Client: How does a small, soluble protein grip a surface rich in leucine, methionine and phenylalanine, yet interspersed with polar and charged groups? My target is a tail assembly chaperone from Hungatella, possibly one domain of it.

Its sequence: MNYDLDEENVKVEPSVNGEEAMKKKRAPFAYWNVGGKEHKLKLTTSVICQLEDKYKCNLLNILQNSGGMPPLAIMLSITQGAMKTWEHGVKYTDVQEMFDKYCEEGGTQLSFMTDVLMPIYSVSGFFSEDQQTEMDRKLEEVKDVM

My starting 76-residue minibinder: QNEEERELEEALLEMFQEFQEDFQEEIDEILSSSDDDDFSDETQAALQQIFFDFFLAMRKFAVKFKKRLKRLRRRQ

A model of the two together, with the target as the first chain:
């Protein structure tokens, strides 16, 4: 199985961005902070379809069938796919190098799954808007209980 | 440094595995009790709700674990 998404065949319209205001971190995106940079993450429909065709299963089933934590190669492939929404030229090997740096900075495969991968699923259309709102509310309640 | 941190990570992973086992049992129960049409809208909606509940539970535990880890590191 080839895990990379290095091909440039997906036409991504470059109308994004500028100085989008990240004023209150309410934007519906996931993020990966590594190497002193914040990488914005969200899967587009096109990329989801590519991943599902590659793995021959629904991406939800990957979490479901992995006994708690997917193989690293799959987690990084999904993350590459989510990163390509803004960083169009990112290679799978770049993501592997970023993961090595993440580990040097104290990260683990487990923390990657909980802090990076699961938020990608939360923001990429796998749940209804009401479910996303409820999830955000419930998670904020847990964070406020210190 | 961290034997306590490692124990917390192991506990989180064990809890995720228990959630996965419970989740899989619920999925199997729905699929085994379904009629011959396993792809009905009702069955798909039930499976989706079960996955949402499982996913939310996992995320809530991850938040609690991260808070405990941060507190442990500050005390050290």
């Amino acid at each position: 199985m080839n895990y990379d998404l290095d091909e440039e065949n997906v036409k991504v319209e470059p109308s994004v961005n500028g100085e989008e205001a990240m004023k209150k971190k309410r934007a519906p995106f996931a993020y990966w902070n590594v190497g002193g940079k914040e990488h914005k993450l969200k899967l587009t429909t096109s990329v989801i379809c590519q991943l599902e065709d590659k793995y021959k299963c629904n991406l939800l089933n990957i979490l479901q069938n992995s006994g708690g934590m997917p193989p690293l190669a799959i987690m990084l492939s999904i993350t590459q796919g989510a990163m390509k929404t803004w960083e169009h030229g990112v290679k799978y090997t770049d993501v592997q190098e970023m993961f090595d740096k993440y580990c040097e900075e104290g990260g683990t495969q487990l923390s990657f799954m909980t802090d990076v991968l699961m938020p990608i699923y939360s923001v990429s259309g796998f749940f209804s808007e009401d479910q996303q709102t409820e999830m955000d509310r419930k998670l904020e309640e847990v964070k406020d209980v210190m | 440094q961290n034997e306590e941190e490692r124990e917390l990570e192991e506990a989180l992973l064990e809890m995720f595995q228990e959630f996965q086992e419970d989740f899989q049992e619920e999925i199997d129960e729905i699929l085994s009790s379904s009629d011959d049409d396993d792809f009905s809208d009702e069955t798909q909606a039930a499976l989706q709700q079960i996955f949402f509940d499982f996913f939310l539970a996992m995320r809530k535990f991850a938040v609690k674990f991260k808070k405990r880890l941060k507190r442990l590191r500050r005390r050290q």

Consultant: It has to cover the oily side chains without stranding polar groups away from water or a partner. This binder faces the site with two helices and serves as the current lead until a variant beats it. All structures and effects here come from computation, not from experiment.

Client: What does K67R do, in the binder's second helix?

Consultant: It is predicted to be harmless but no help, so the current lead stays. Lysine hydrogen-bonds to the backbone of target V142 and lies against K143 and M146. Arginine touches those two as well and bonds to their backbones instead, apparently an even trade.

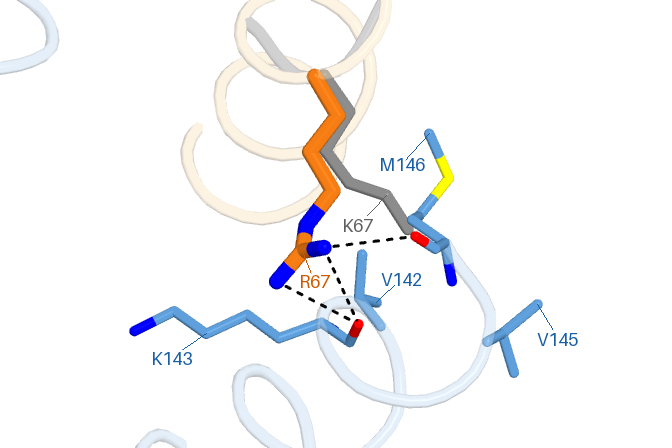
K67R near target V142, K143 and M146, with the old side chain gray, the new one orange and target residues blue. Here and below, any dashes link polar atoms that lie close in one sampled model; the text follows the consensus of the predictions, so the two can differ.

Client: And E9M in the first helix, with F52K in the second?

Consultant: That variant scores far below the current lead. Binder E9 only grazes the target, whereas F52 rests on target F127, Q131, E134 and M135. No reliable bound arrangement emerges afterward. Putting a charge in place of that ring is the likelier cause, though the pair does not isolate it.

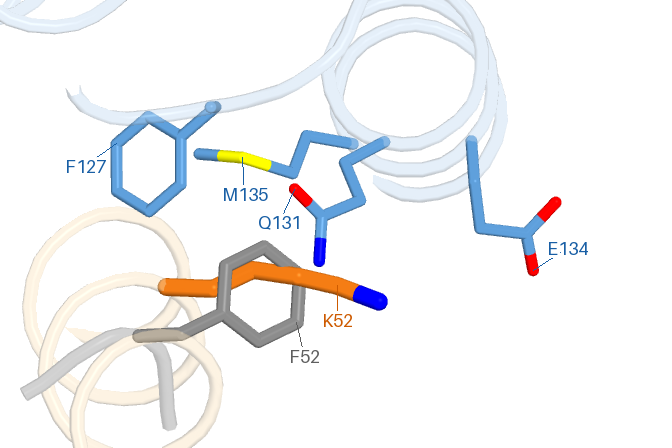
F52K beside target F127, Q131, E134 and M135.

Client: What about R59M, in the second helix?

Consultant: It is predicted to impair binding severely. Arginine lies along target M118, P119 and L139 and hydrogen-bonds to S122. With methionine, the binder cannot be placed with confidence, which suggests that a greasy chain is not enough without the polar tip.

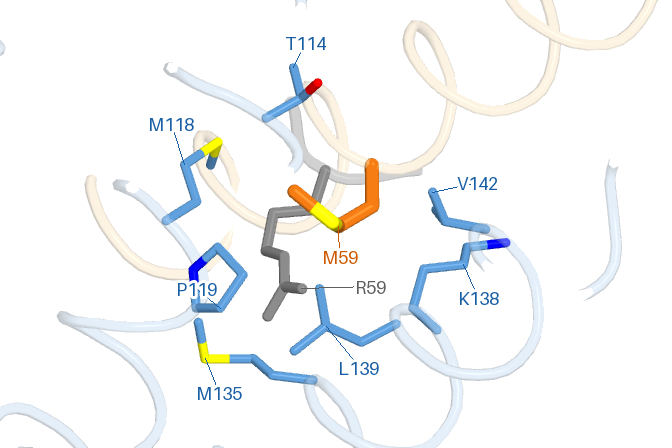
R59M among target M118, P119, M135 and L139.

Client: How does K67A fare?

Consultant: It scores about level with the current lead and is not kept. Alanine gives up the bond to target V142 and the contact with K143, but still touches M146. As lysine, arginine and alanine fare alike, this position probably contributes little.

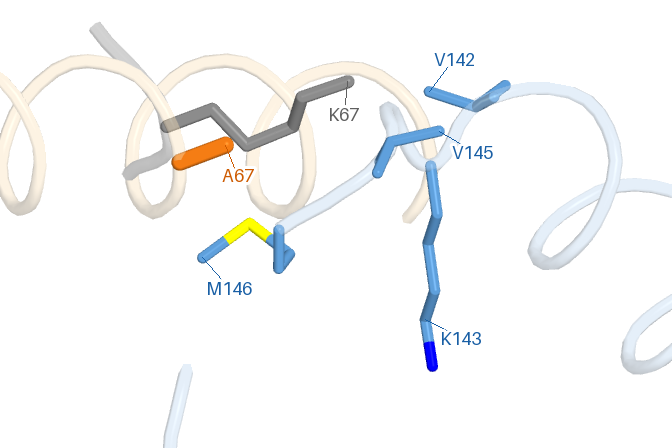
K67A near target V142, K143 and M146.

Client: And F16N, in the first helix?

Consultant: This replacement is predicted to be harmful. Phenylalanine covers target L110, M113 and T114, while asparagine hardly reaches M113. A small polar amide presumably leaves that largely nonpolar patch uncovered.

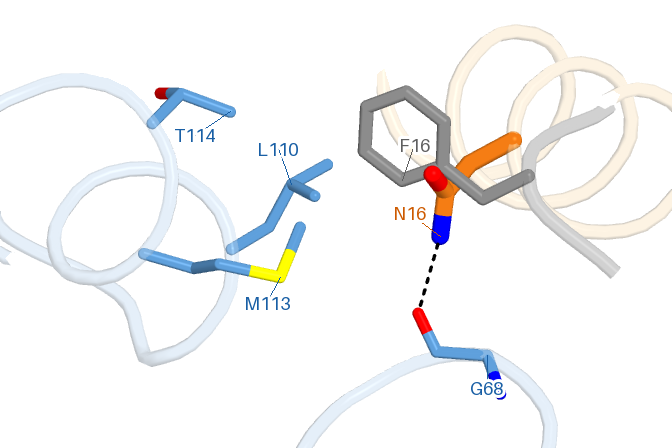
F16N facing target L110, M113 and T114.

Client: Suppose the second helix takes both L56F and K67M?

Consultant: Together they score below the current lead. Binder F56 meets the same target residues as leucine: M135, K138 and L139. Binder M67 loses the bond to target V142. Since K67A loses it harmlessly, an awkward fit of the ring at 56 is plausible, but the contacts do not show one.

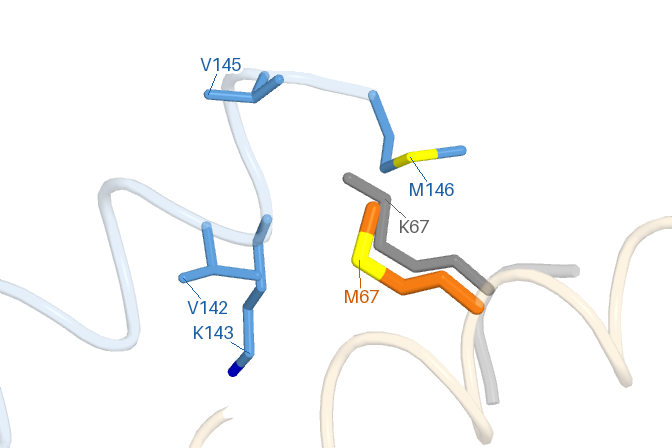
K67M near target V142, K143 and M146.

Client: What happens with F52N?

Consultant: Predicted binding falls sharply. The ring that sits on target F127, Q131, E134 and M135 is gone, and the modelled complex becomes uncertain. This single replacement shows that position 52 matters in its own right, probably by burying a broad nonpolar face.

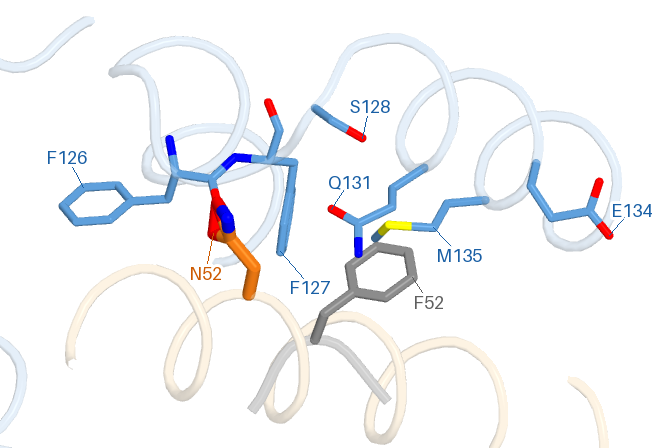
F52N beside target F127, Q131, E134 and M135.

Client: And L56Q, one helical turn along?

Consultant: It scores far below the current lead. Leucine nestles against target M135, K138 and L139, whereas the glutamine variant finds no dependable placement. The two are similar in size, so polarity is the likely problem: an amide is costly to pull out of water.

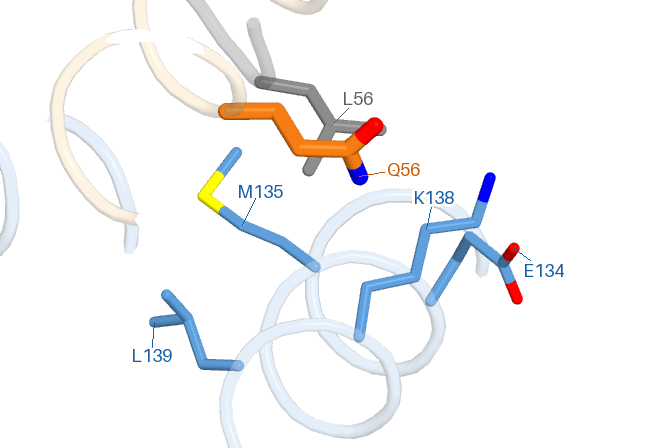
L56Q against target M135, K138 and L139.

Client: What do Q17R and Q20A do in the first helix?

Consultant: They are predicted to improve binding, and this variant becomes the current lead. Both glutamines only skim the target around G67. Now binder R17 rests on target G67 and binder A20 on target Q64. Binder E9, L13 and F16 gain contacts too, though F23 loses one. The helix may settle closer, but neither replacement can take the credit alone.

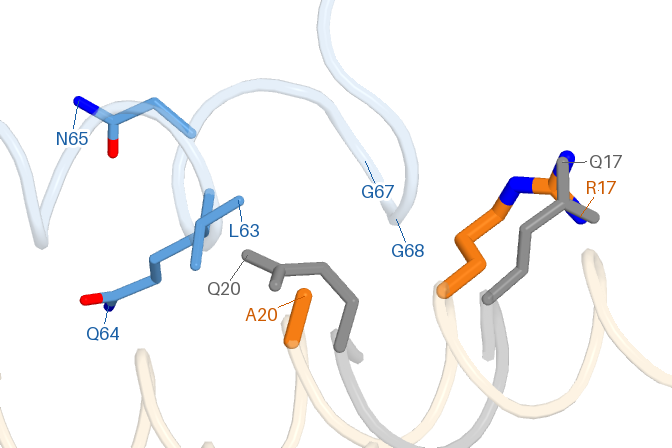
Q17R and Q20A by target L63, Q64, G67 and G68.

Client: On that background, what about F51Q and K60I in the second helix?

Consultant: The pair scores above the current lead, and both are carried forward. Binder Q51 keeps the ring's contact with target L60 and adds a hydrogen bond to N61. Binder I60 stays on target V142 but lacks lysine's contact with L139. An amide may suit position 51 because it finds a partner there, although the two effects are not separated.

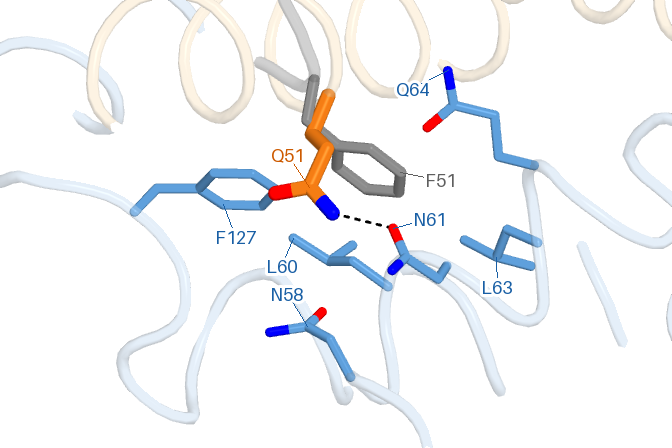
F51Q near target L60, N61 and L63.

Client: How about A20I?

Consultant: It is predicted to impair binding. Isoleucine touches target G67 just as alanine does, but binder L13 loses target M69 and L110, and binder M58 loses target G68. The branched side chain may prop the binder away from the target.

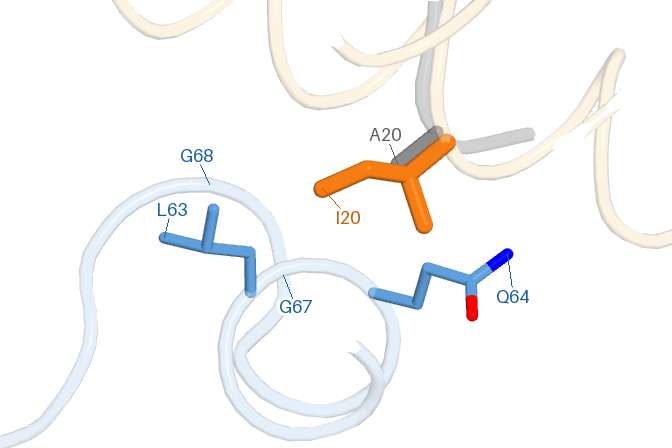
A20I by target Q64, G67 and G68.

Client: And F16L with M58G, one in each helix?

Consultant: That combination scores below the current lead. Binder F16 lies on target M113 and T114, and binder M58 on target G68, M113 and M118. Their smaller successors make only glancing contact. Glycine also tends to destabilize helices, so either replacement could be responsible.

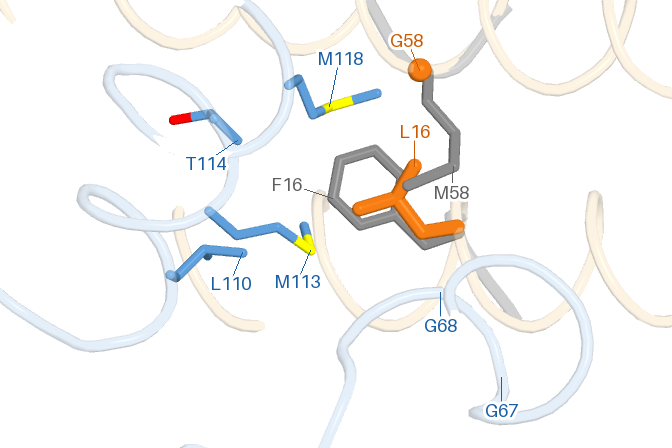
F16L and M58G facing target G68, M113, T114 and M118.

Client: What of I27L in the first helix, together with F52L?

Consultant: They are predicted to be very harmful. Binder position 27 loses only a faint touch on target Q64. At 52, leucine retains target F127 and Q131 but no longer reaches E134 or M135, and binder Q48 loses its hydrogen bond to target Q131. Being nonpolar seems insufficient at 52, though I27L may share the blame.

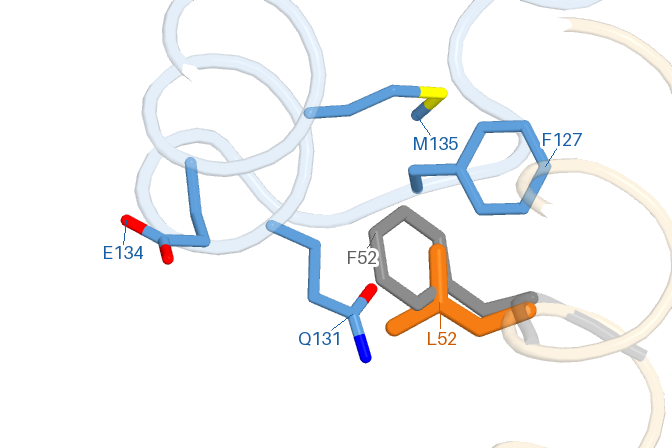
F52L beside target F127, Q131, E134 and M135.

Client: And A20Q combined with F55W, in the second helix?

Consultant: This variant scores far below the current lead. Binder Q20 keeps alanine's contact with target G67 and adds hydrogen bonds to the backbone of L63, G67 and G68. At binder position 55, tryptophan keeps target L63, M118, Y121 and F127 but trades M135 for L60. The bond from binder Q51 to target N61 also disappears. Extra bulk at either position may shift the fit by more than the new bonds repay.

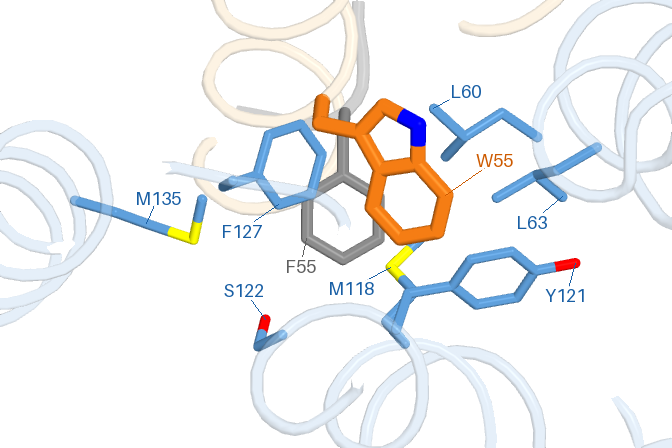
F55W among target L60, L63, M118, Y121, F127 and M135.

Client: What does F16W do?

Consultant: It is predicted to be helpful and joins the current lead. Tryptophan keeps phenylalanine's contacts with target M113 and T114 and extends to G68, L110 and M118, although some contacts elsewhere lapse. Taken with the asparagine and leucine variants, this suggests that the patch rewards a large aromatic face.

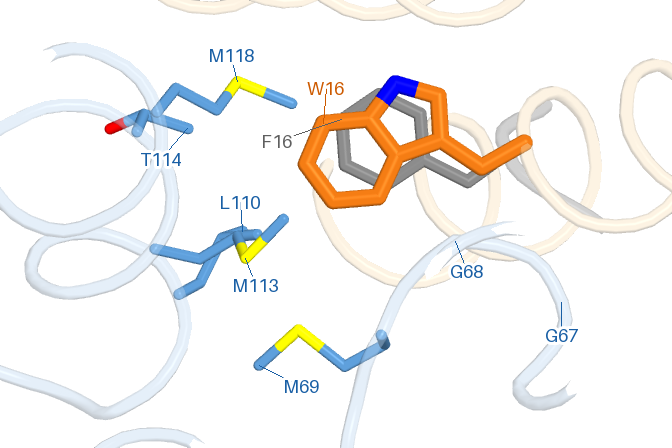
F16W facing target G68, L110, M113, T114 and M118.

Client: And F55I?

Consultant: It scores below the current lead. Isoleucine keeps target F127 and M135 and picks up L60, but lets go of L63, M118 and Y121. It is probably too short to span what phenylalanine covers.

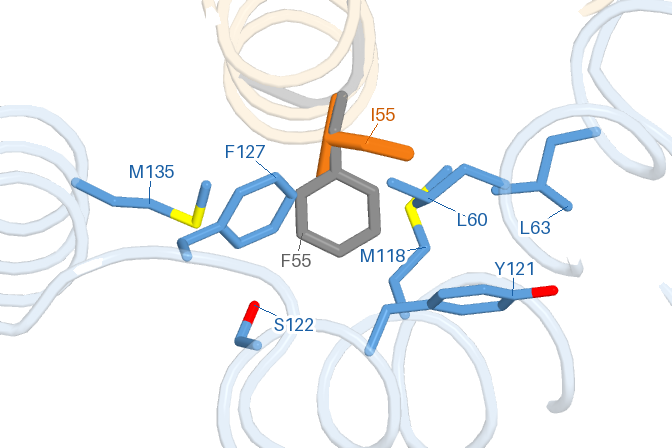
F55I among target L60, L63, M118, Y121, F127 and M135.

Client: Which design comes out best overall?

Consultant: The one carrying Q17R, Q20A, F51Q, K60I and F16W. It scores far above the start, and its interface is predicted with confidence.

Its sequence: QNEEERELEEALLEMWREFAEDFQEEIDEILSSSDDDDFSDETQAALQQIQFDFFLAMRIFAVKFKKRLKRLRRRQ

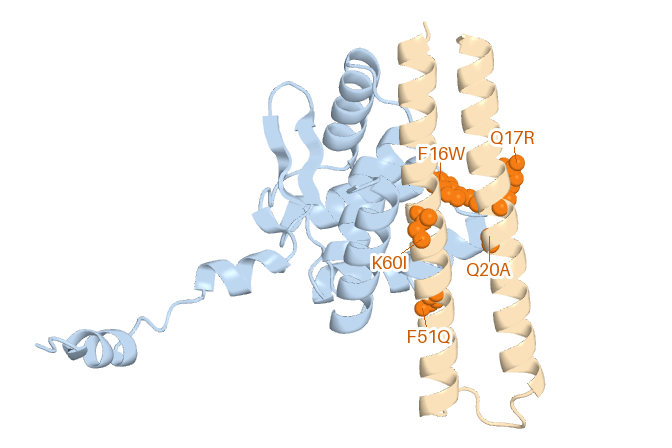
The whole final complex, with the target pale blue, the binder pale orange and side chains that differ from the start as orange spheres.

Client: So what does this target want from a binder?

Consultant: The predictions favor a nonpolar core on the binder's second helix: F52 over target F127 and M135, F55 reaching target L63, M118 and Y121, and L56 against target M135. Beside these they favor arginine at 59, which offers both a long carbon chain and a hydrogen bond to target S122. On the first helix, they favor a large aromatic at 16 and a small residue at 20, next to the target loop around G67. Binder R17, Q51 and I60 belong to the best design, but their support comes only from paired replacements. Binder K66 forms a salt bridge with target D115 that no variant tests, while position 67 is tolerant.

The predictions argue against polar side chains at 16, 52 and 56, methionine at 59, bulk at 20 and isoleucine at 55. Less certainly, because they come in pairs, leucine at 16 or 52, tryptophan at 55, phenylalanine at 56 and glycine at 58 are also disfavored.